A single tryptophan sits at the heart of this site on the PTB domain of human epidermal growth factor receptor kinase substrate 8-like protein 1, and a 115-residue nanobody gathers around it. The structures here are computed, so read every binding outcome as a prediction rather than a measurement.

The target: QYPVNHLVTFCLGEDDGVHTVEDASRKLAVMDSQGRVWAQEMLLRVSPDHVTLLDPASKEELESYPLGAIVRCDAVMPPGRSRSLLLLVCQEPERAQPDVHFFQGLRLGAELIREDIQGALHNYRSGRGE

The starting nanobody: QLQLVESGGGLVQAGGSMRLSCAASRNVDFTFAGWHRQAPGKQRELVAKIQGGSTDYADSVKGRFTISRDNTKNTVYLQMNSLKVEDTAVYYCAAVSSPRAMDYWGQGTQVTVSS

Predicted starting complex, target first:
Amino acid sequence: QYPVNHLVTFCLGEDDGVHTVEDASRKLAVMDSQGRVWAQEMLLRVSPDHVTLLDPASKEELESYPLGAIVRCDAVMPPGRSRSLLLLVCQEPERAQPDVHFFQGLRLGAELIREDIQGALHNYRSGRGE
Amino acid sequence: QLQLVESGGGLVQAGGSMRLSCAASRNVDFTFAGWHRQAPGKQRELVAKIQGGSTDYADSVKGRFTISRDNTKNTVYLQMNSLKVEDTAVYYCAAVSSPRAMDYWGQGTQVTVSS
């Protein structure tokens, strides 16, 4: 489990002026400078089939992302930051638009978390050759 | 589309009390709700957060401010007691419905504490 701050989520094509991941990164930087980013501490857990967000106090599940729905997982460094953020892009079949999530690692950096998720994605995709 | 509207701000003497309200335009099951404030020349800071029955406060307001929620009115409150000049700020309501959705923010309400 990784303690992280969830910073912001954008729905591409629905949120004002946000159509691409690049747009999302720029809007995050603007919101950050305006103090409009409400960081929420969560625990991020990587499993063989999901990435899950938990409440650090209660340990209850806040959100879960099936690995099959994760279309992109990167470490990115938006302007004005000295540490990378974890970027997740999720596209579920029942949703019209993908959603873009930005997280900041609290103990371990975004690159390590990215590597763990990418490893789980690789195993998931390879193992589905049942 | 969901909107958050703050009310209850204004001018108050130091040592006084004031209650802020934040009404949601429709009934939504928020995961978190809270109040932030921004004093002149300062960054916006979290003042109080409520999640279910759990509350959390900035050290500067503990024991003086109380956040509460009335789901029947889709409203979050901030009761501010023993107000200080340092509490002067624009107070913003914020809410999170899901980690998959963008946060909702109100337009802010001015609180001015005079000595």

Numbering runs sequentially along each chain, not by an antibody scheme. The tryptophan is target Trp38, surrounded by binder Phe32 in CDR1, Lys49 in CDR2, Ala94 and Val96 in CDR3, and framework His36, Leu46 and Trp105. Further along CDR3, Pro99 rests on target Met42, Leu53 and Leu62, while binder Arg100 forms salt bridges with target Glu63 and Glu92. Each round makes replacements in the working design, the best sequence so far.

Round 1 is p.Ala33Met + p.Arg100Gly + p.Met102Arg — predicted call: worse. Glycine cannot make Arg100's salt bridges, and arginine puts a charge where Met102 lies against target Phe10, Asp15 and Met31. Binder Ala33, which only grazes target Trp38, also grows. The variant has no reliable modeled placement, so its new contacts are unknown, and the starting sequence stays.

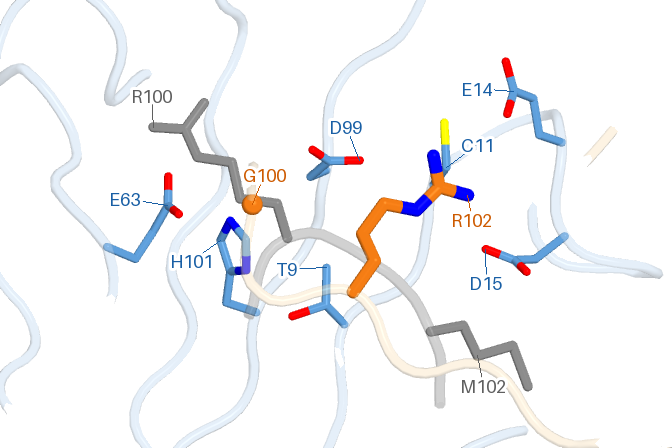
Close-up of p.Arg100Gly + p.Met102Arg, with old side chains gray, new ones orange, and target residues including Glu14, Asp15 and Glu63 blue. Only one of the repeated predictions is pictured each time, with dashes for its possible hydrogen bonds; the discussion ignores those that don't recur across predictions.

In round 2, the p.Phe32Tyr + p.Arg100Gly + p.Asp103Asn variant is predicted to perform worse against the target than the working design. It adds a hydroxyl to the ring beside target Trp38 and Gln40, and neutralizes a CDR3 aspartate on the fringe of the interface. Losing Arg100's grip on target Glu63, Tyr65 and His101 is a plausible cost, but the complex is too uncertain to confirm that.

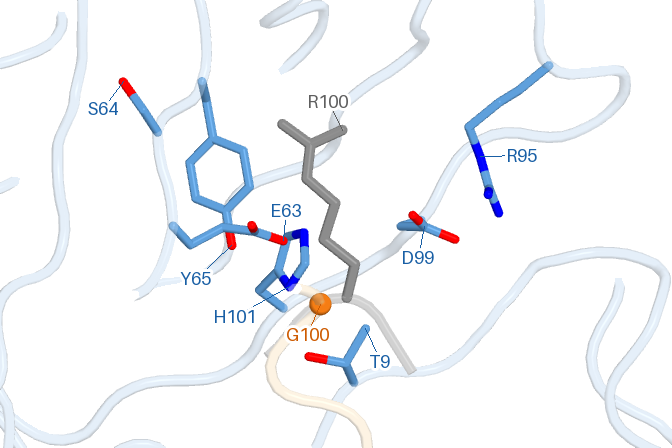
The p.Arg100Gly replacement, with target Glu63, Tyr65 and His101.

Round 3 brings p.Gln51Arg + p.Arg100Gly + p.Met102Lys, and the model suggests that this leaves affinity lower than before. In CDR2, Gln51 normally hydrogen-bonds to target Asp55. Both new positive side chains replace residues that touch target aspartates, which sounds favorable, yet no dependable binding arrangement emerges. Charge added elsewhere may not make up for the charge removed at binder position 100.

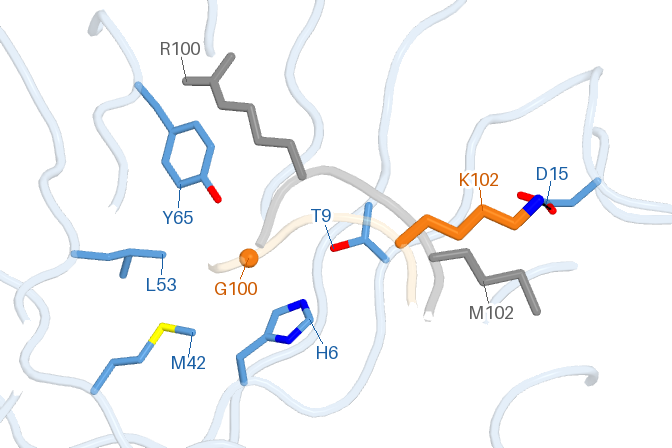
The p.Arg100Gly + p.Met102Lys replacements, with the old binder laid onto the new pose and target Thr9, Asp15 and Met42 shown.

In round 4, the p.Phe32His + p.Ala33Ile + p.Lys49Ser variant's predicted affinity decreases sharply. Binder Phe32 and Lys49 both lean on target Trp38, and the lysine also hydrogen-bonds to target Gln40. Histidine is more polar than phenylalanine, and serine has little of lysine's reach. The tryptophan's enclosure probably suffers, although the new geometry is unresolved and no single replacement can be blamed.

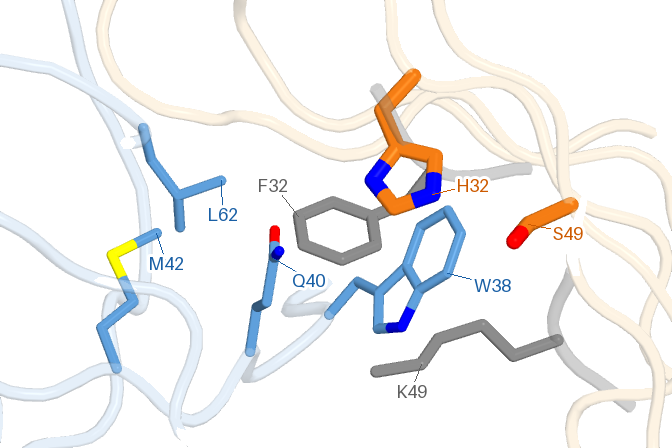
The p.Phe32His + p.Lys49Ser replacements, with target Trp38, Gln40, Met42 and Leu62.

Round 5 is p.Arg100Lys alone — predicted call: no real difference. Lysine keeps the salt bridges to target Glu63 and Glu92, the packing against Tyr65 and His101, and a hydrogen bond to the Ser64 backbone. Elsewhere, binder Ser98 gains a hydrogen bond while Lys49 and Gln51 lose theirs. Either long, positive side chain seems to serve, and the working design keeps its arginine.

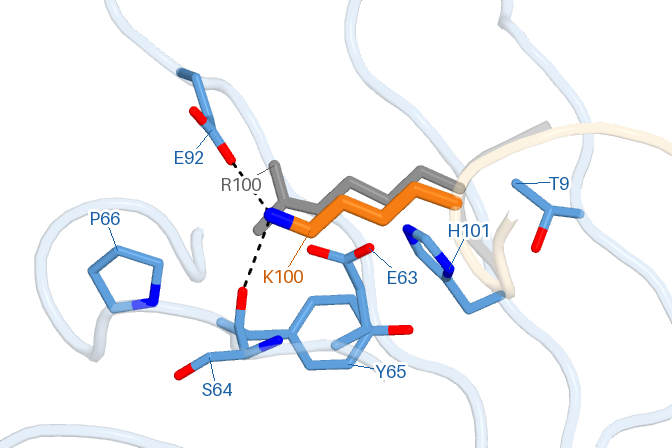
The p.Arg100Lys replacement, with target Glu63, Ser64, Tyr65 and Glu92.

Round 6's variant, p.Ala33Tyr + p.Val96Trp + p.Pro99Thr, is predicted to perform far worse than the working design. Two small side chains near target Trp38 become bulky aromatics, which may crowd it. Threonine also removes the rigid proline ring lying on target Met42, Leu53 and Leu62. Without a trustworthy structure for the variant, both explanations remain inferences.

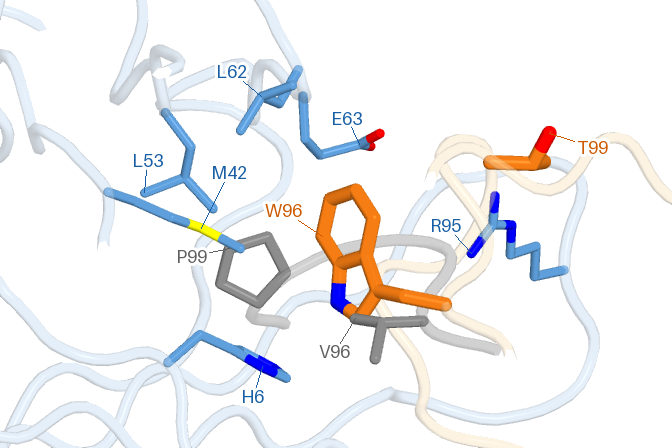
The p.Val96Trp + p.Pro99Thr replacements, with the old binder overlaid on the new pose and target Met42, Leu53 and Leu62 shown.

For round 7, the model suggests that p.Pro99Arg + p.Arg100Gly + p.Met102Arg leaves affinity much lower than before. In the working design, Pro99's backbone hydrogen-bonds to target His6, Thr9 and His101. Removing a proline and placing glycine next door could loosen CDR3 while also stripping its packing and salt bridges. Where the new arginines would settle is unclear.

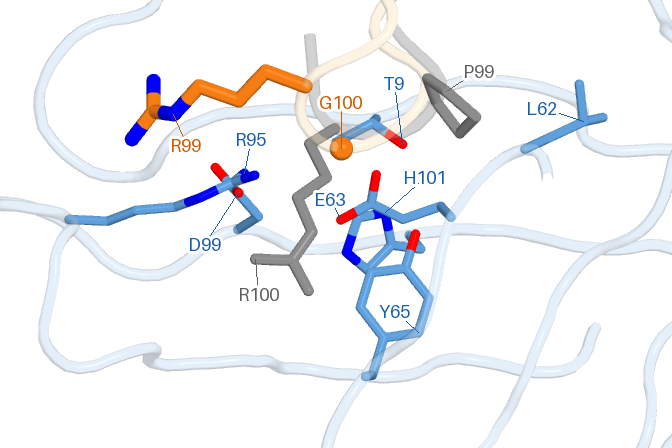
The p.Pro99Arg + p.Arg100Gly replacements, with target Leu62, Glu63 and Tyr65.

In round 8, the p.Val96Ile + p.Pro99Arg + p.Arg100Gly variant's computed affinity falls steeply. Isoleucine adds just one carbon beside target Trp38, but the nanobody again finds no convincing position. The two replacements shared with round 7 are the likelier cause, suggesting that this version of CDR3 depends on its proline and arginine.

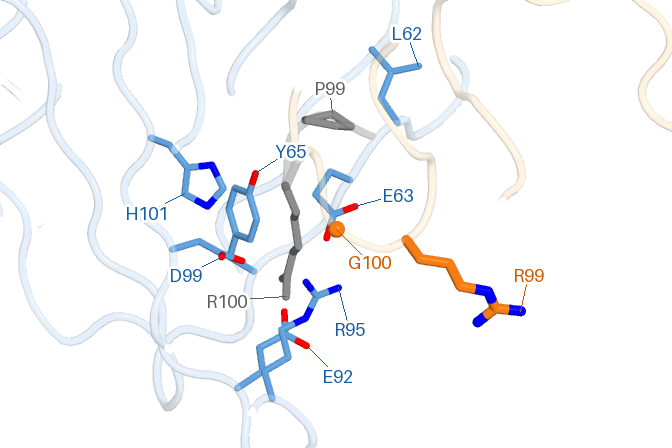
The p.Pro99Arg + p.Arg100Gly replacements, with target Glu63, Glu92 and Arg95.

Round 9 is p.Met102Arg alone — predicted call: far better. Methionine's packing on target Phe10, Asp15 and Met31 gives way to an arginine that lies against target Thr9 and forms salt bridges with Glu14 and Asp15. Matching that acidic pair probably explains the gain, which never surfaced amid the other replacements of rounds 1 and 7.

The loop rearranges too. Binder Pro99 releases target His6, Thr9 and Leu53, while binder Ala101 takes up the first two. Binder Arg100 now pairs with target Glu14 and Asp99. This variant becomes the working design.

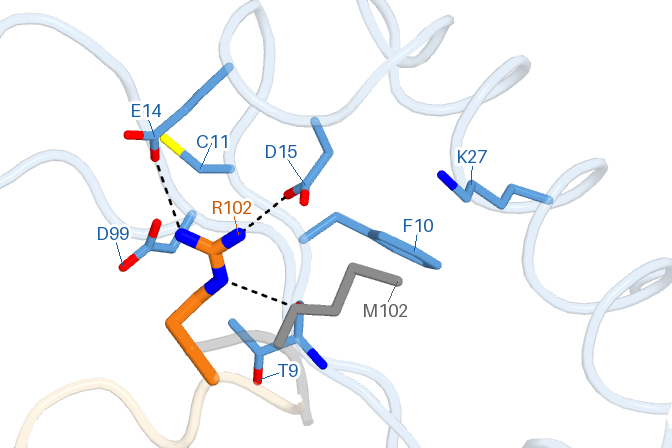
The p.Met102Arg replacement, with target Thr9, Phe10, Glu14 and Asp15.

In round 10, the p.Gln51Tyr + p.Arg100Gly + p.Asp103Ser variant is expected to perform worse than the new working design. Tyrosine touches target Asp55 without glutamine's hydrogen bond. Glycine trades salt bridges for backbone hydrogen bonds to target Thr9, Tyr65 and His101, and serine drops the aspartate's contacts with target Val8 and Thr9. The losses apparently outweigh the gains, and nothing is kept.

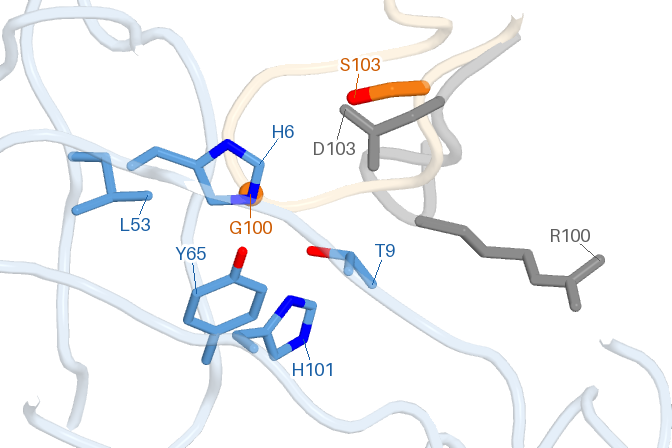
The p.Arg100Gly + p.Asp103Ser replacements, with the old binder laid onto the new pose and target Thr9, Tyr65 and His101 shown.

Round 11 tries p.Ser98Gly + p.Arg100Gly + p.Ala101Leu, which the model suggests leaves affinity higher than before. Leucine keeps alanine's packing on target His6 and Glu63 and extends to the hydrophobic Met42. Binder Gly100 gives up the salt bridges but retains a backbone hydrogen bond to target Glu63, which binder position 98 only brushes before and after.

With Arg102 and Leu101 holding the loop, a side chain at position 100 may be dispensable, though the replacements are not tested separately. All three carry forward, despite some lost packing around target Trp38.

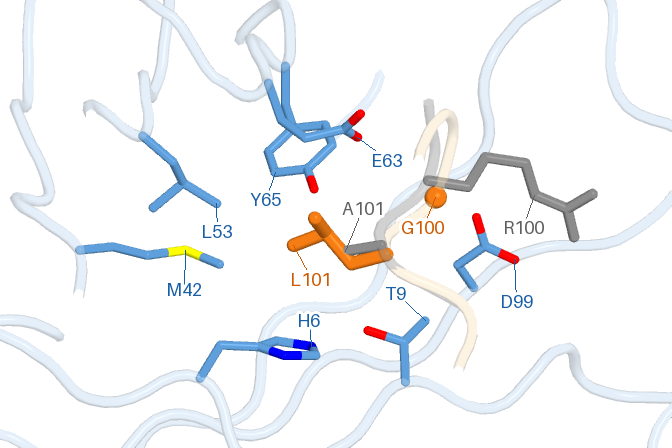
The p.Arg100Gly + p.Ala101Leu replacements, with target His6, Met42 and Glu63.

In round 12, the p.Phe32Tyr + p.Ala33Met + p.Asp103Thr variant's predicted affinity increases. The ring at binder position 32 exchanges target Leu62 for Trp38 while staying on Gln40 and Met42. Binder Leu46 returns to the tryptophan, and Lys49 and Gln51 recover their hydrogen bonds to target Gln40 and Asp55. Binder Met33 hardly reaches the target and Thr103 makes no lasting contact, so any contribution from them is probably indirect. The working design takes all three.

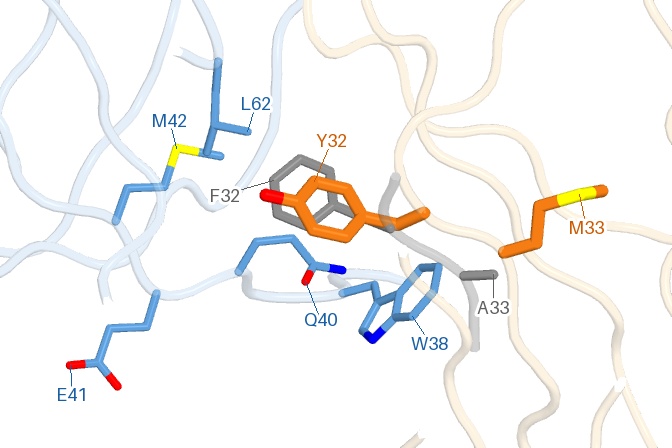
The p.Phe32Tyr + p.Ala33Met replacements, with target Trp38, Gln40 and Met42.

Round 13 is p.Gln51Tyr alone — predicted call: about the same. In place of the hydrogen bond to target Asp55, tyrosine rests on Asp55 and Leu62 and hydrogen-bonds to Glu60. Binder Phe30 and Tyr32 add contacts nearby, but Arg102 loses its bonds to target Thr9 and Asp15. The changes may simply cancel, and the glutamine stays.

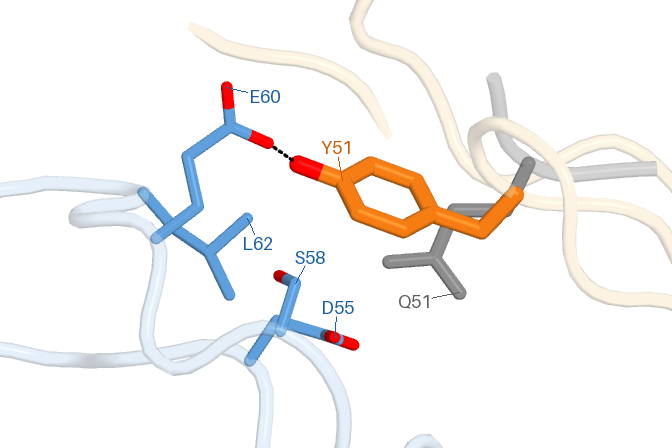
The p.Gln51Tyr replacement, with target Asp55, Ser58, Glu60 and Leu62.

Round 14's p.Tyr32Thr + p.Gln51Asn + p.Arg102Thr variant is predicted to perform far worse than the working design. Asparagine preserves the hydrogen bond to target Asp55, so suspicion falls on the short threonines. Binder Thr32 still meets target Trp38 but no longer covers Gln40 or Met42. Binder Thr102 holds nothing steadily, forfeiting target Thr9 and the Asp15 salt bridge. The variant is set aside.

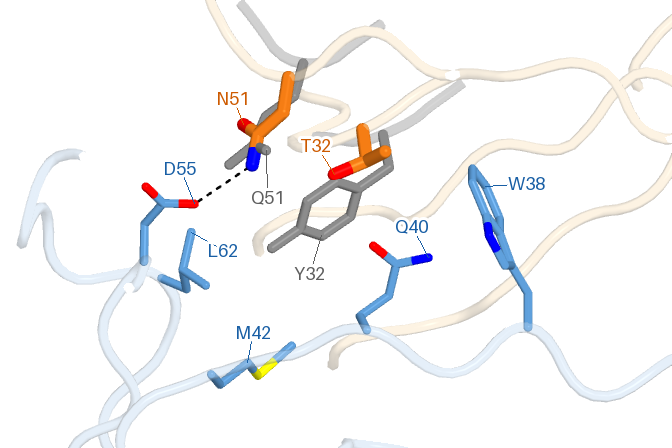
The p.Tyr32Thr + p.Gln51Asn replacements, with target Trp38, Gln40, Met42 and Asp55.

For round 15, the model suggests that p.Gln51Arg + p.Val96Ile + p.Pro99Arg leaves affinity slightly higher than before. Where glutamine offers a hydrogen bond, Arg51 forms salt bridges with target Asp55 and Glu60, hydrogen-bonds to Ser58 and lies along Leu62. Binder Ile96 keeps target Trp38 and adds Gln40.

Binder position 99 now only skims target Glu63, as either proline or arginine, which may be why a replacement present in two earlier heavy losses is tolerated here. The small gain belongs to the trio, and all are kept.

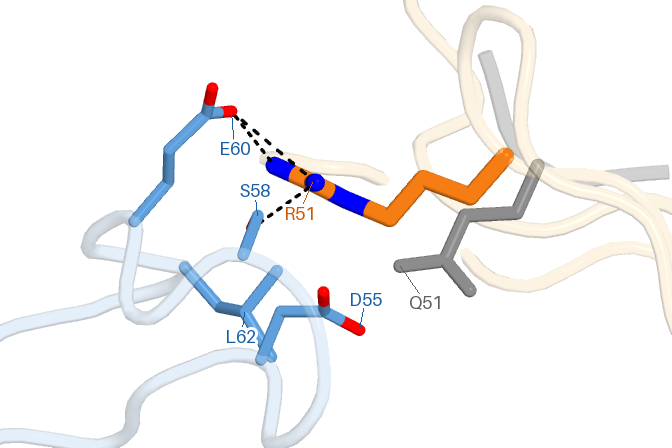
The p.Gln51Arg replacement, with target Asp55, Ser58, Glu60 and Leu62.

The round 15 variant is the best overall, with a confidently modeled interface and far better predicted binding than the start. It carries p.Phe32Tyr + p.Ala33Met + p.Gln51Arg + p.Val96Ile + p.Ser98Gly + p.Pro99Arg + p.Arg100Gly + p.Ala101Leu + p.Met102Arg + p.Asp103Thr.

Its sequence: QLQLVESGGGLVQAGGSMRLSCAASRNVDFTYMGWHRQAPGKQRELVAKIRGGSTDYADSVKGRFTISRDNTKNTVYLQMNSLKVEDTAVYYCAAISGRGLRTYWGQGTQVTVSS

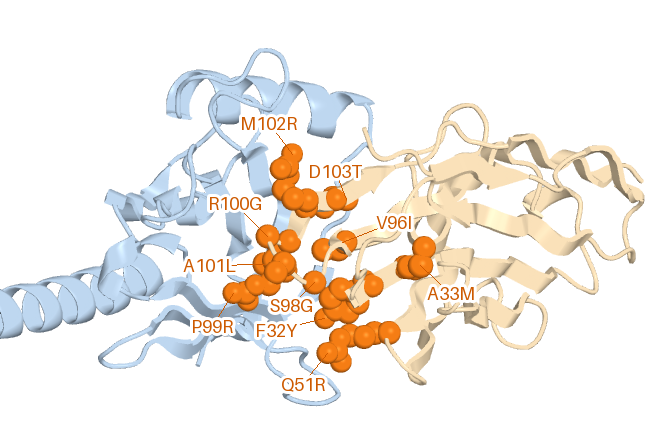
The whole final complex, with the target pale blue, the binder pale orange and side chains that differ from the start as orange spheres.

The predictions favor a binder that encloses target Trp38. That means an aromatic ring at binder position 32, a long Lys49 that also reaches target Gln40, and valine or isoleucine at binder position 96, backed by His36, Leu46, Ala94 and Trp105.

They also favor positive charge facing the target's acidic patches. The clearest case is binder Arg102 near target Asp15, the only replacement shown to help alone. Binder Arg51 against target Asp55 and Glu60, and hydrophobic binder Leu101 against target His6 and Met42, are supported only in combination with other replacements.

The modeled losses argue against shrinking binder positions 32, 49 or 102, or putting bulky aromatics at both 33 and 96. They also caution against giving up Pro99 or the positive charge at position 100 until CDR3 has other anchors, such as Leu101 and Arg102.